# Side-chain swaps in an antibody Fv against thioredoxin

The target is thioredoxin: MSDKIIHITDASFATEVLNASSPVLVDFWAAWCGPCKMIAPILDEVAEEYTGKLTIAKLNIDENPGTAPKYGIRGIPTLLLFKNGEVAATKVGALSKTQLKEFLDENL

The starting Fv, numbered sequentially along each chain, is: VH: EVQLVQSGAEVKKPGSSVKVSCKASGGTFRYYSISWVRQAPGQGLEWMGGIILIFGTTNYAQKFQGRVTITADESTSTAYMELSSLRSEDTAVYYCAREHLIHNIDPDPIASWGQGTLVTVSS VL: NFMLTQPHSVSESPGKTVTISCTRSSGNIRANEVYWYQQRPGSAPTTVIYRNDERPSGVPDRFSGSIDSSSNSASLTISGLKTEDEADYYCQSNGSSPRNDVFGGGTKLTVL

This is the structural model for those sequences.
Amino acid sequence: MSDKIIHITDASFATEVLNASSPVLVDFWAAWCGPCKMIAPILDEVAEEYTGKLTIAKLNIDENPGTAPKYGIRGIPTLLLFKNGEVAATKVGALSKTQLKEFLDENL
Amino acid sequence: EVQLVQSGAEVKKPGSSVKVSCKASGGTFRYYSISWVRQAPGQGLEWMGGIILIFGTTNYAQKFQGRVTITADESTSTAYMELSSLRSEDTAVYYCAREHLIHNIDPDPIASWGQGTLVTVSS
Amino acid sequence: NFMLTQPHSVSESPGKTVTISCTRSSGNIRANEVYWYQQRPGSAPTTVIYRNDERPSGVPDRFSGSIDSSSNSASLTISGLKTEDEADYYCQSNGSSPRNDVFGGGTKLTVL
């Protein structure tokens, strides 16, 4: 488990994502979501490789049901890239490490 | 394979209400997002609103706010759209469409459409 | 609120390639995913592209989707045009908080 991944809540979202000084990639996930679990190790690897460029945060939608509806999330896993408190890009569904890096490089 | 079957055509008078049903078969209804989209004769597609079942949330297009109500019954795997205070310009084909909350578990997890329900509003 | 603007009609010969644009009036096109639907006369819409550039099973690979961040637009490209491709095509995206789905006005494709 990478210590670069932060686990956020509905209560901490504003402080840890909206007010962050650097870009934040938020992973909306649930324990019952197989594809969500498949990308977890990919997120751990990317968090290490993008240190200093990006923070990766994970939000469990079962434990924190309040945030996903505010952003119109209707599929998981969903990755939202926040820059300066606003959504800059979205990606829904599991993806390969190569696809995730392409997504980040195009939008960071 | 998920199929969406809608209730039959209706003829309504101005000022009345209509309630259209959308029954899903196959899959796990709790994991669906259901949208309602209408199409007036010769016109394009217009989103009316939707429901995300696992969150229990509904959203409505501003144009229909106050006139549309979207509900779902998990025990019958059926979503409903009710439009009140009908006018002649509400004559349209009404579609339901679903999206699966969990992506990449099915080669076609994205938007199945119902067959449409013609609602005619005339005096 | 925002709008998605599509050309009203496009036409092209069989075997050729057509591109249908979908321009978002406000907000970043990449902040929400774009879907494309085909509708033949008298039929319900069917999905031909989802999540910007992915095809449902059964949709031929001559259909492709793309996003251009610089013009804030999405495109549907159909290569090797066939007469059965003649239909209306709609793009869709949504706004963030609160959710508000928006369809483009539709594009009538004629295959001559």

All structures here are computer models, and the effects on binding are predicted from them rather than measured.

1. The swap VH E99Y, in CDR-H3, is predicted to diminish binding. VH Glu99 forms a salt bridge with Arg74 in a target loop, whereas the tyrosine variant cannot be placed reliably on the target. Losing the negative charge is a plausible cause. The starting Fv remains the parent, the best design so far, on which the next step builds.

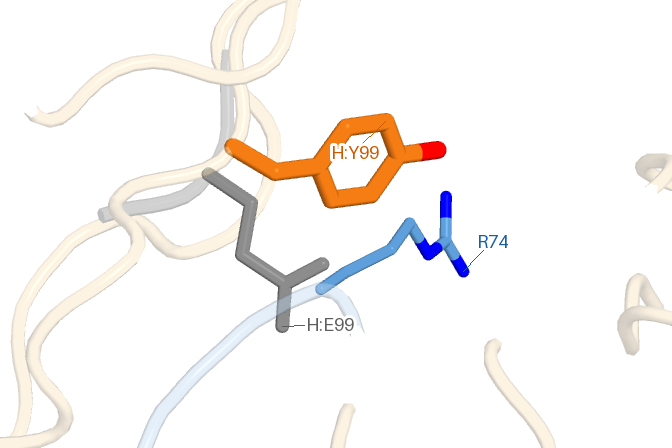
VH E99Y beside target Arg74, with the old side chain in gray, the new one in orange and the target in blue. Each close-up shows one of several predicted models, with close polar atoms joined by dashes; only those that persist from model to model count as bonds in the text.

2. VH H103F, also in CDR-H3, leaves predicted binding about the same. Phenylalanine keeps histidine's packing against target Gly75 and Val92 and its backbone hydrogen bond with Ile76, and adds packing against Ile76 and Gly93. Losses elsewhere may offset this gain: VL Arg51 and VL Ser97 give up hydrogen bonds, and VL Arg99 no longer rests on target Arg74. The parent is retained.

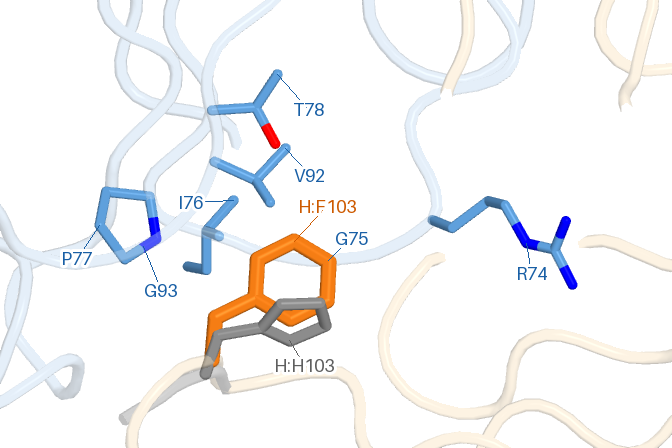
VH H103F with target Gly75, Ile76, Val92 and Gly93.

3. In the same loop, VH L101F is predicted to boost binding greatly. Leucine lies against target Trp32, Arg74 and Gly75, with its backbone hydrogen-bonded to that of Ile76. Phenylalanine preserves all of this and also packs against target Ile61 and Ile76, suggesting that the larger ring fills a hydrophobic space that leucine leaves partly empty. This variant becomes the parent.

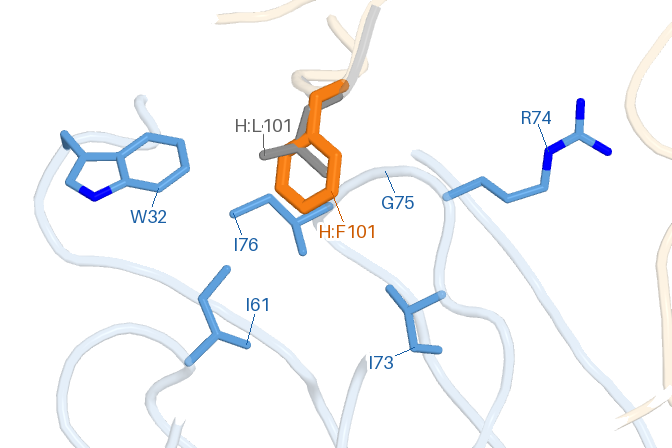
VH L101F among target Trp32, Ile61, Arg74, Gly75 and Ile76.

4. With VH N104F, further along CDR-H3, predicted binding diminishes. Both the parent's asparagine and the new ring touch Pro35, in a target helix, so the extra bulk finds no new partner. The swap is dropped.

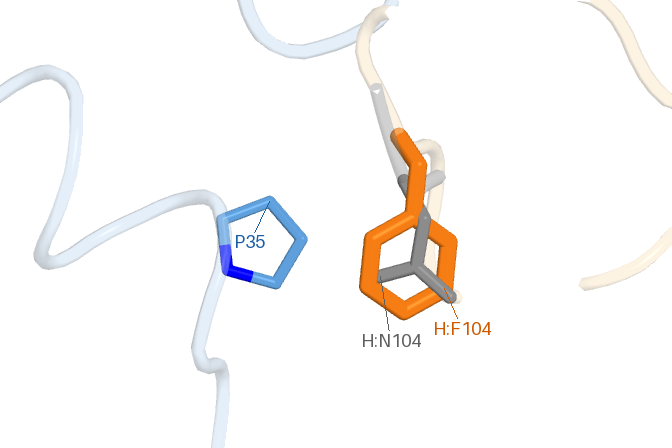
VH N104F next to target Pro35.

5. VH N104L is predicted to diminish binding sharply. Leucine also touches target Pro35, and the contacts do not explain the size of the loss. Taken with step 4, it suggests that this position prefers a small polar side chain to a hydrophobic one. Asparagine stays.

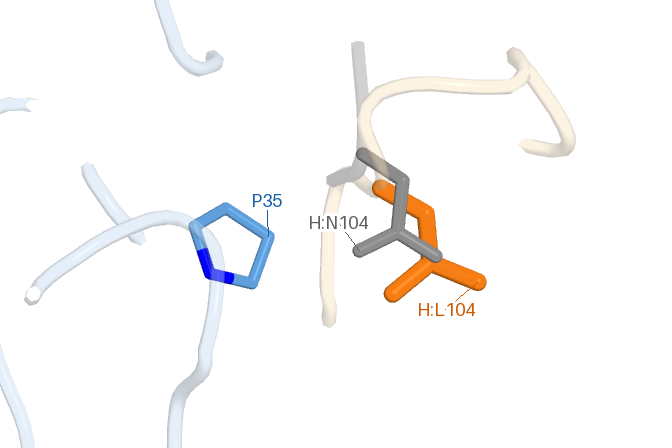
VH N104L next to target Pro35.

6. In CDR-H2, VH I54L is predicted to diminish binding. Either isomer rests on target Trp32, and the variant even gains contacts elsewhere: VH Ile52 meets target Arg74, and VL Ser96 forms a backbone hydrogen bond with target Gly72. Isoleucine's branching may fit the tryptophan better, although the contacts alone give no reason. The parent stands.

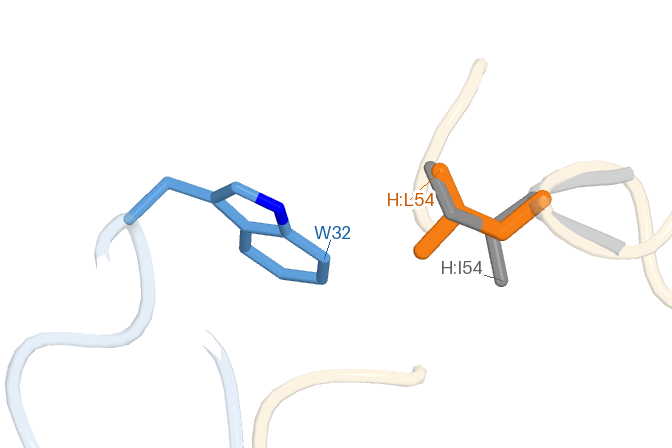
VH I54L beside target Trp32.

7. The CDR-L1 swap VL N28P makes little difference to predicted binding. Asparagine donates a hydrogen bond to the backbone of Ala88, in a target strand; proline cannot, and only grazes Val87 and Ala88. VL Glu33 also loses its bond to target Val92, while VH Ile105 gains contact with target Pro35. Neither hydrogen bond appears essential, but the swap is not kept.

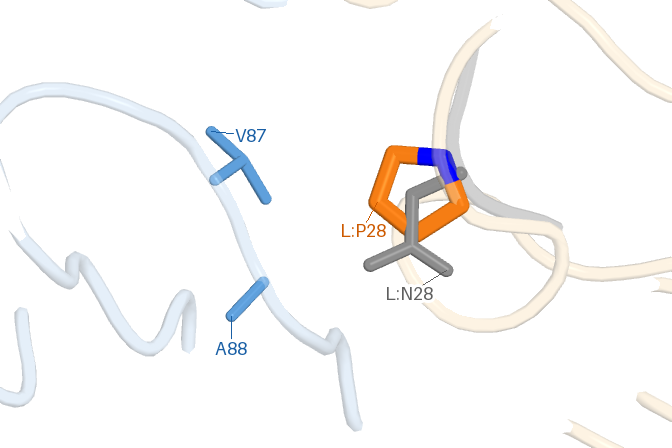
VL N28P with target Val87 and Ala88.

8. VH F55S, in CDR-H2, is predicted to diminish binding severely. Phenylalanine covers a nonpolar patch formed by target Ile61, Ala68 and Pro69, while the serine variant yields no trustworthy model of the complex. A small hydroxyl side chain is probably a poor match for this surface. The parent is unchanged.

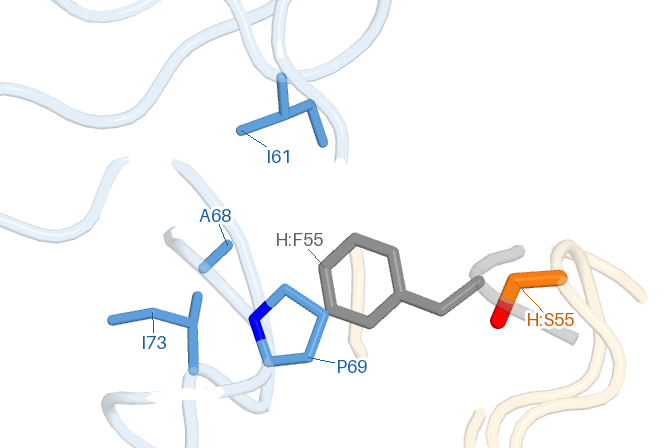
VH F55S, with the variant laid onto the parent's pose, near target Ile61, Ala68, Pro69 and Ile73.

9. After VL E33M, in CDR-L1, predicted binding holds roughly level. Methionine keeps glutamate's packing against the target strand at Thr90 and Val92 but loses the hydrogen bond to the Val92 backbone. New contacts, from VH Phe55 to target Ile73 and from VL Tyr35 to target Arg74, may compensate. The parent keeps glutamate.

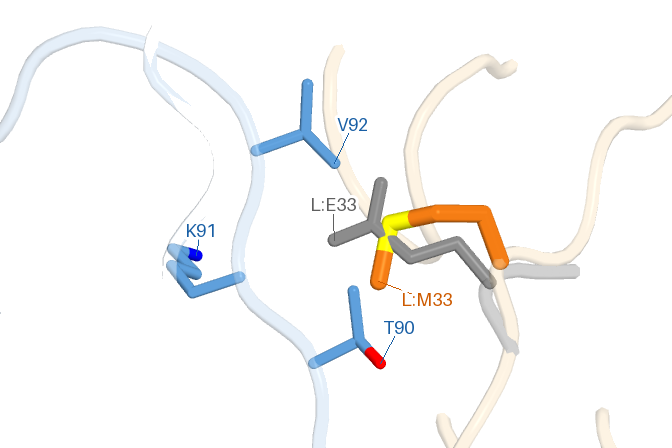
VL E33M alongside target Thr90, Lys91 and Val92.

10. Nearby in CDR-L1, VL A31Y is predicted to diminish binding. Alanine sits against target Val87 and makes a backbone hydrogen bond to Thr90, whereas tyrosine merely brushes Thr90. VL Asn28 also loses its bond to target Ala88, and VL Arg30 loses its hold on target Ala89 and Thr90. The bulky ring seems to push the loop off the strand, and the swap is discarded.

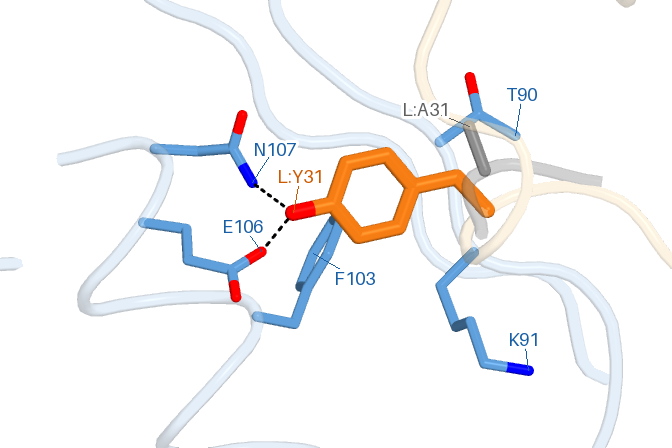
VL A31Y, with the parent laid onto the variant's pose, near target Thr90, Lys91, Phe103, Glu106 and Asn107.

11. VL S97I, in CDR-L3, is predicted to be about neutral for binding. Serine touches Lys70 in a target helix and hydrogen-bonds to its backbone. Isoleucine instead packs against target Lys70 and Tyr71, and VL Glu33 loses its bond to target Val92. Added packing may balance the lost polar contacts. The parent carries on.

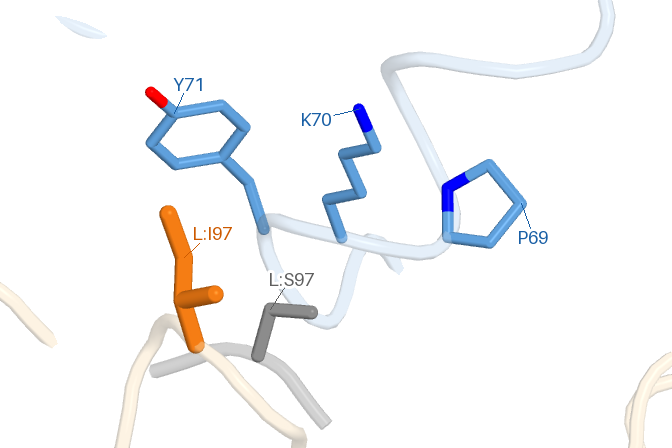
VL S97I with target Pro69, Lys70 and Tyr71.

12. Back in CDR-H2, VH F55L is predicted to boost binding. Where phenylalanine lies on target Ile61, Ala68 and Pro69, leucine makes only light contact with Ile61 and Ile73. Target Arg74 meanwhile gains packing from VL Tyr35 and loses its salt bridge with VL Asp101. These changes do not readily explain the gain, but together with step 8 they suggest that the position needs hydrophobic character without needing a ring. The swap is carried forward alongside VH L101F.

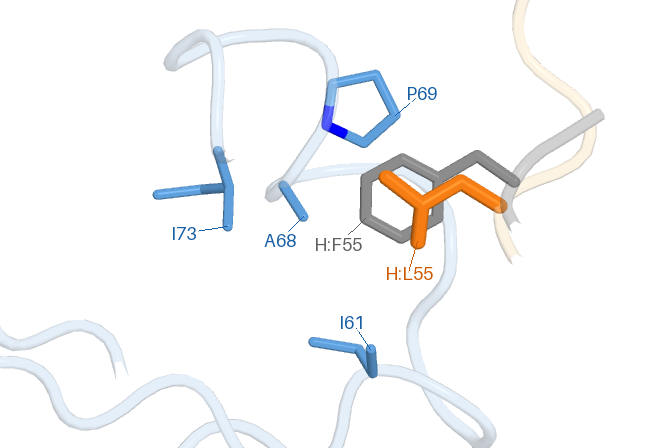
VH F55L near target Ile61, Ala68, Pro69 and Ile73.

13. With VH F101W, in CDR-H3, predicted binding diminishes steeply. Tryptophan keeps most of phenylalanine's contacts and reaches target Ile73, but loses Trp32. Elsewhere, VH His103 gains packing against target Ile76, while VL Asn32 and VL Gln92 form hydrogen bonds to target Tyr71 and Arg74, respectively. Leucine and phenylalanine both touch target Trp32, so the indole may be too large to sit the same way. Phenylalanine is retained.

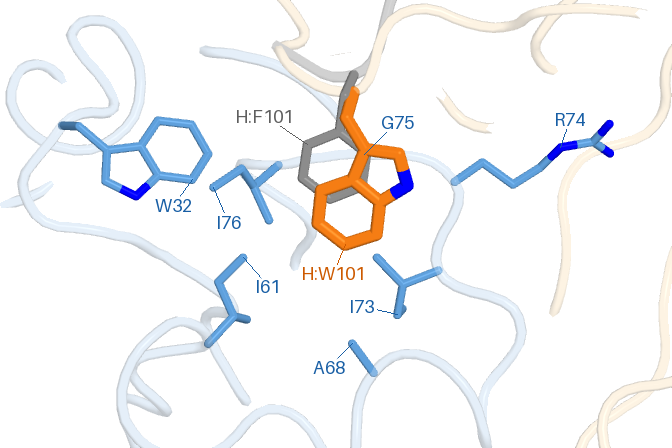
VH F101W among target Trp32, Ile61, Ile73, Arg74, Gly75 and Ile76.

14. VL E33M, now made on the parent carrying VH Leu55, is predicted to boost binding. In this parent, glutamate only packs against target Val92 and has no hydrogen bond to give up. Methionine contacts both Thr90 and Val92 of the target, and VL Arg99 gains packing against target Arg74. What was a trade in step 9 may therefore be a net gain here. The swap is kept.

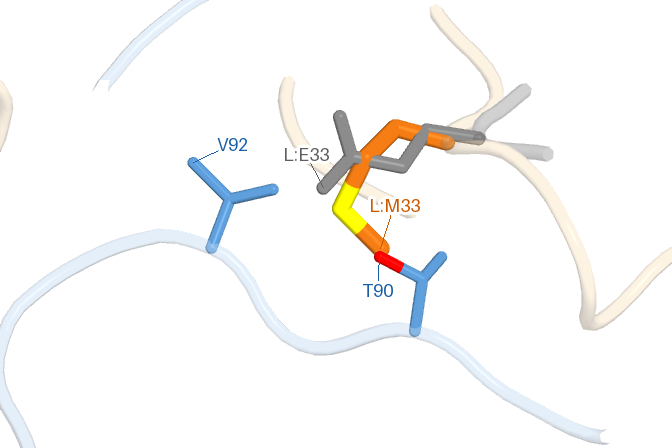
VL E33M alongside target Thr90 and Val92.

The best design of the series combines VH F55L, VH L101F and VL E33M. It is predicted to bind far better than the starting Fv, and its interface is modelled with confidence.

Its sequence is: VH: EVQLVQSGAEVKKPGSSVKVSCKASGGTFRYYSISWVRQAPGQGLEWMGGIILILGTTNYAQKFQGRVTITADESTSTAYMELSSLRSEDTAVYYCAREHFIHNIDPDPIASWGQGTLVTVSS VL: NFMLTQPHSVSESPGKTVTISCTRSSGNIRANMVYWYQQRPGSAPTTVIYRNDERPSGVPDRFSGSIDSSSNSASLTISGLKTEDEADYYCQSNGSSPRNDVFGGGTKLTVL

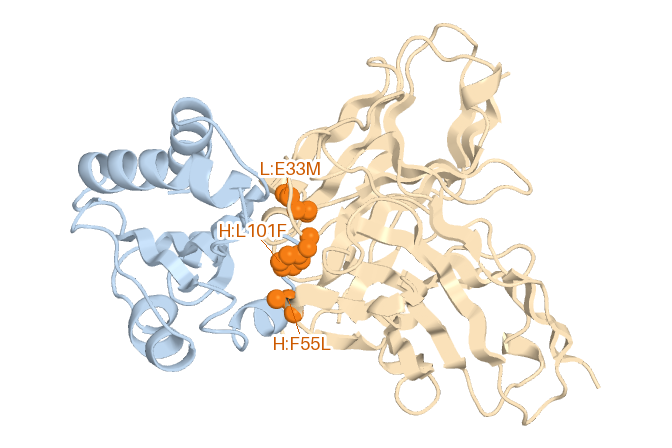
The whole final complex, with thioredoxin in pale blue, the Fv in pale orange and the side chains that differ from the start as orange spheres.

Against thioredoxin, the predictions favor an interface built around CDR-H3. Phenylalanine at VH 101 spans target Trp32, Ile61 and Arg74 to Ile76, and does much better than either leucine or tryptophan. Its backbone and that of VH His103 both pair with target Ile76. Around this core, the models favor an acidic VH 99 facing target Arg74 and a small polar VH 104, whose asparagine bonds to the target Ala94 backbone in the final design. CDR-H2 does best with aliphatic side chains: isoleucine at VH 54 against target Trp32, and leucine at VH 55.

Along the target strand from Val87 to Val92, the predictions favor a small residue at VL 31 and, once VH Leu55 is present, methionine at VL 33. VH 103, VL 28 and VL 97 each tolerate the one swap tried, without benefit. The changes to avoid are tyrosine at VH 99 or VL 31, leucine at VH 54, serine at VH 55, tryptophan at VH 101 and large hydrophobic side chains at VH 104.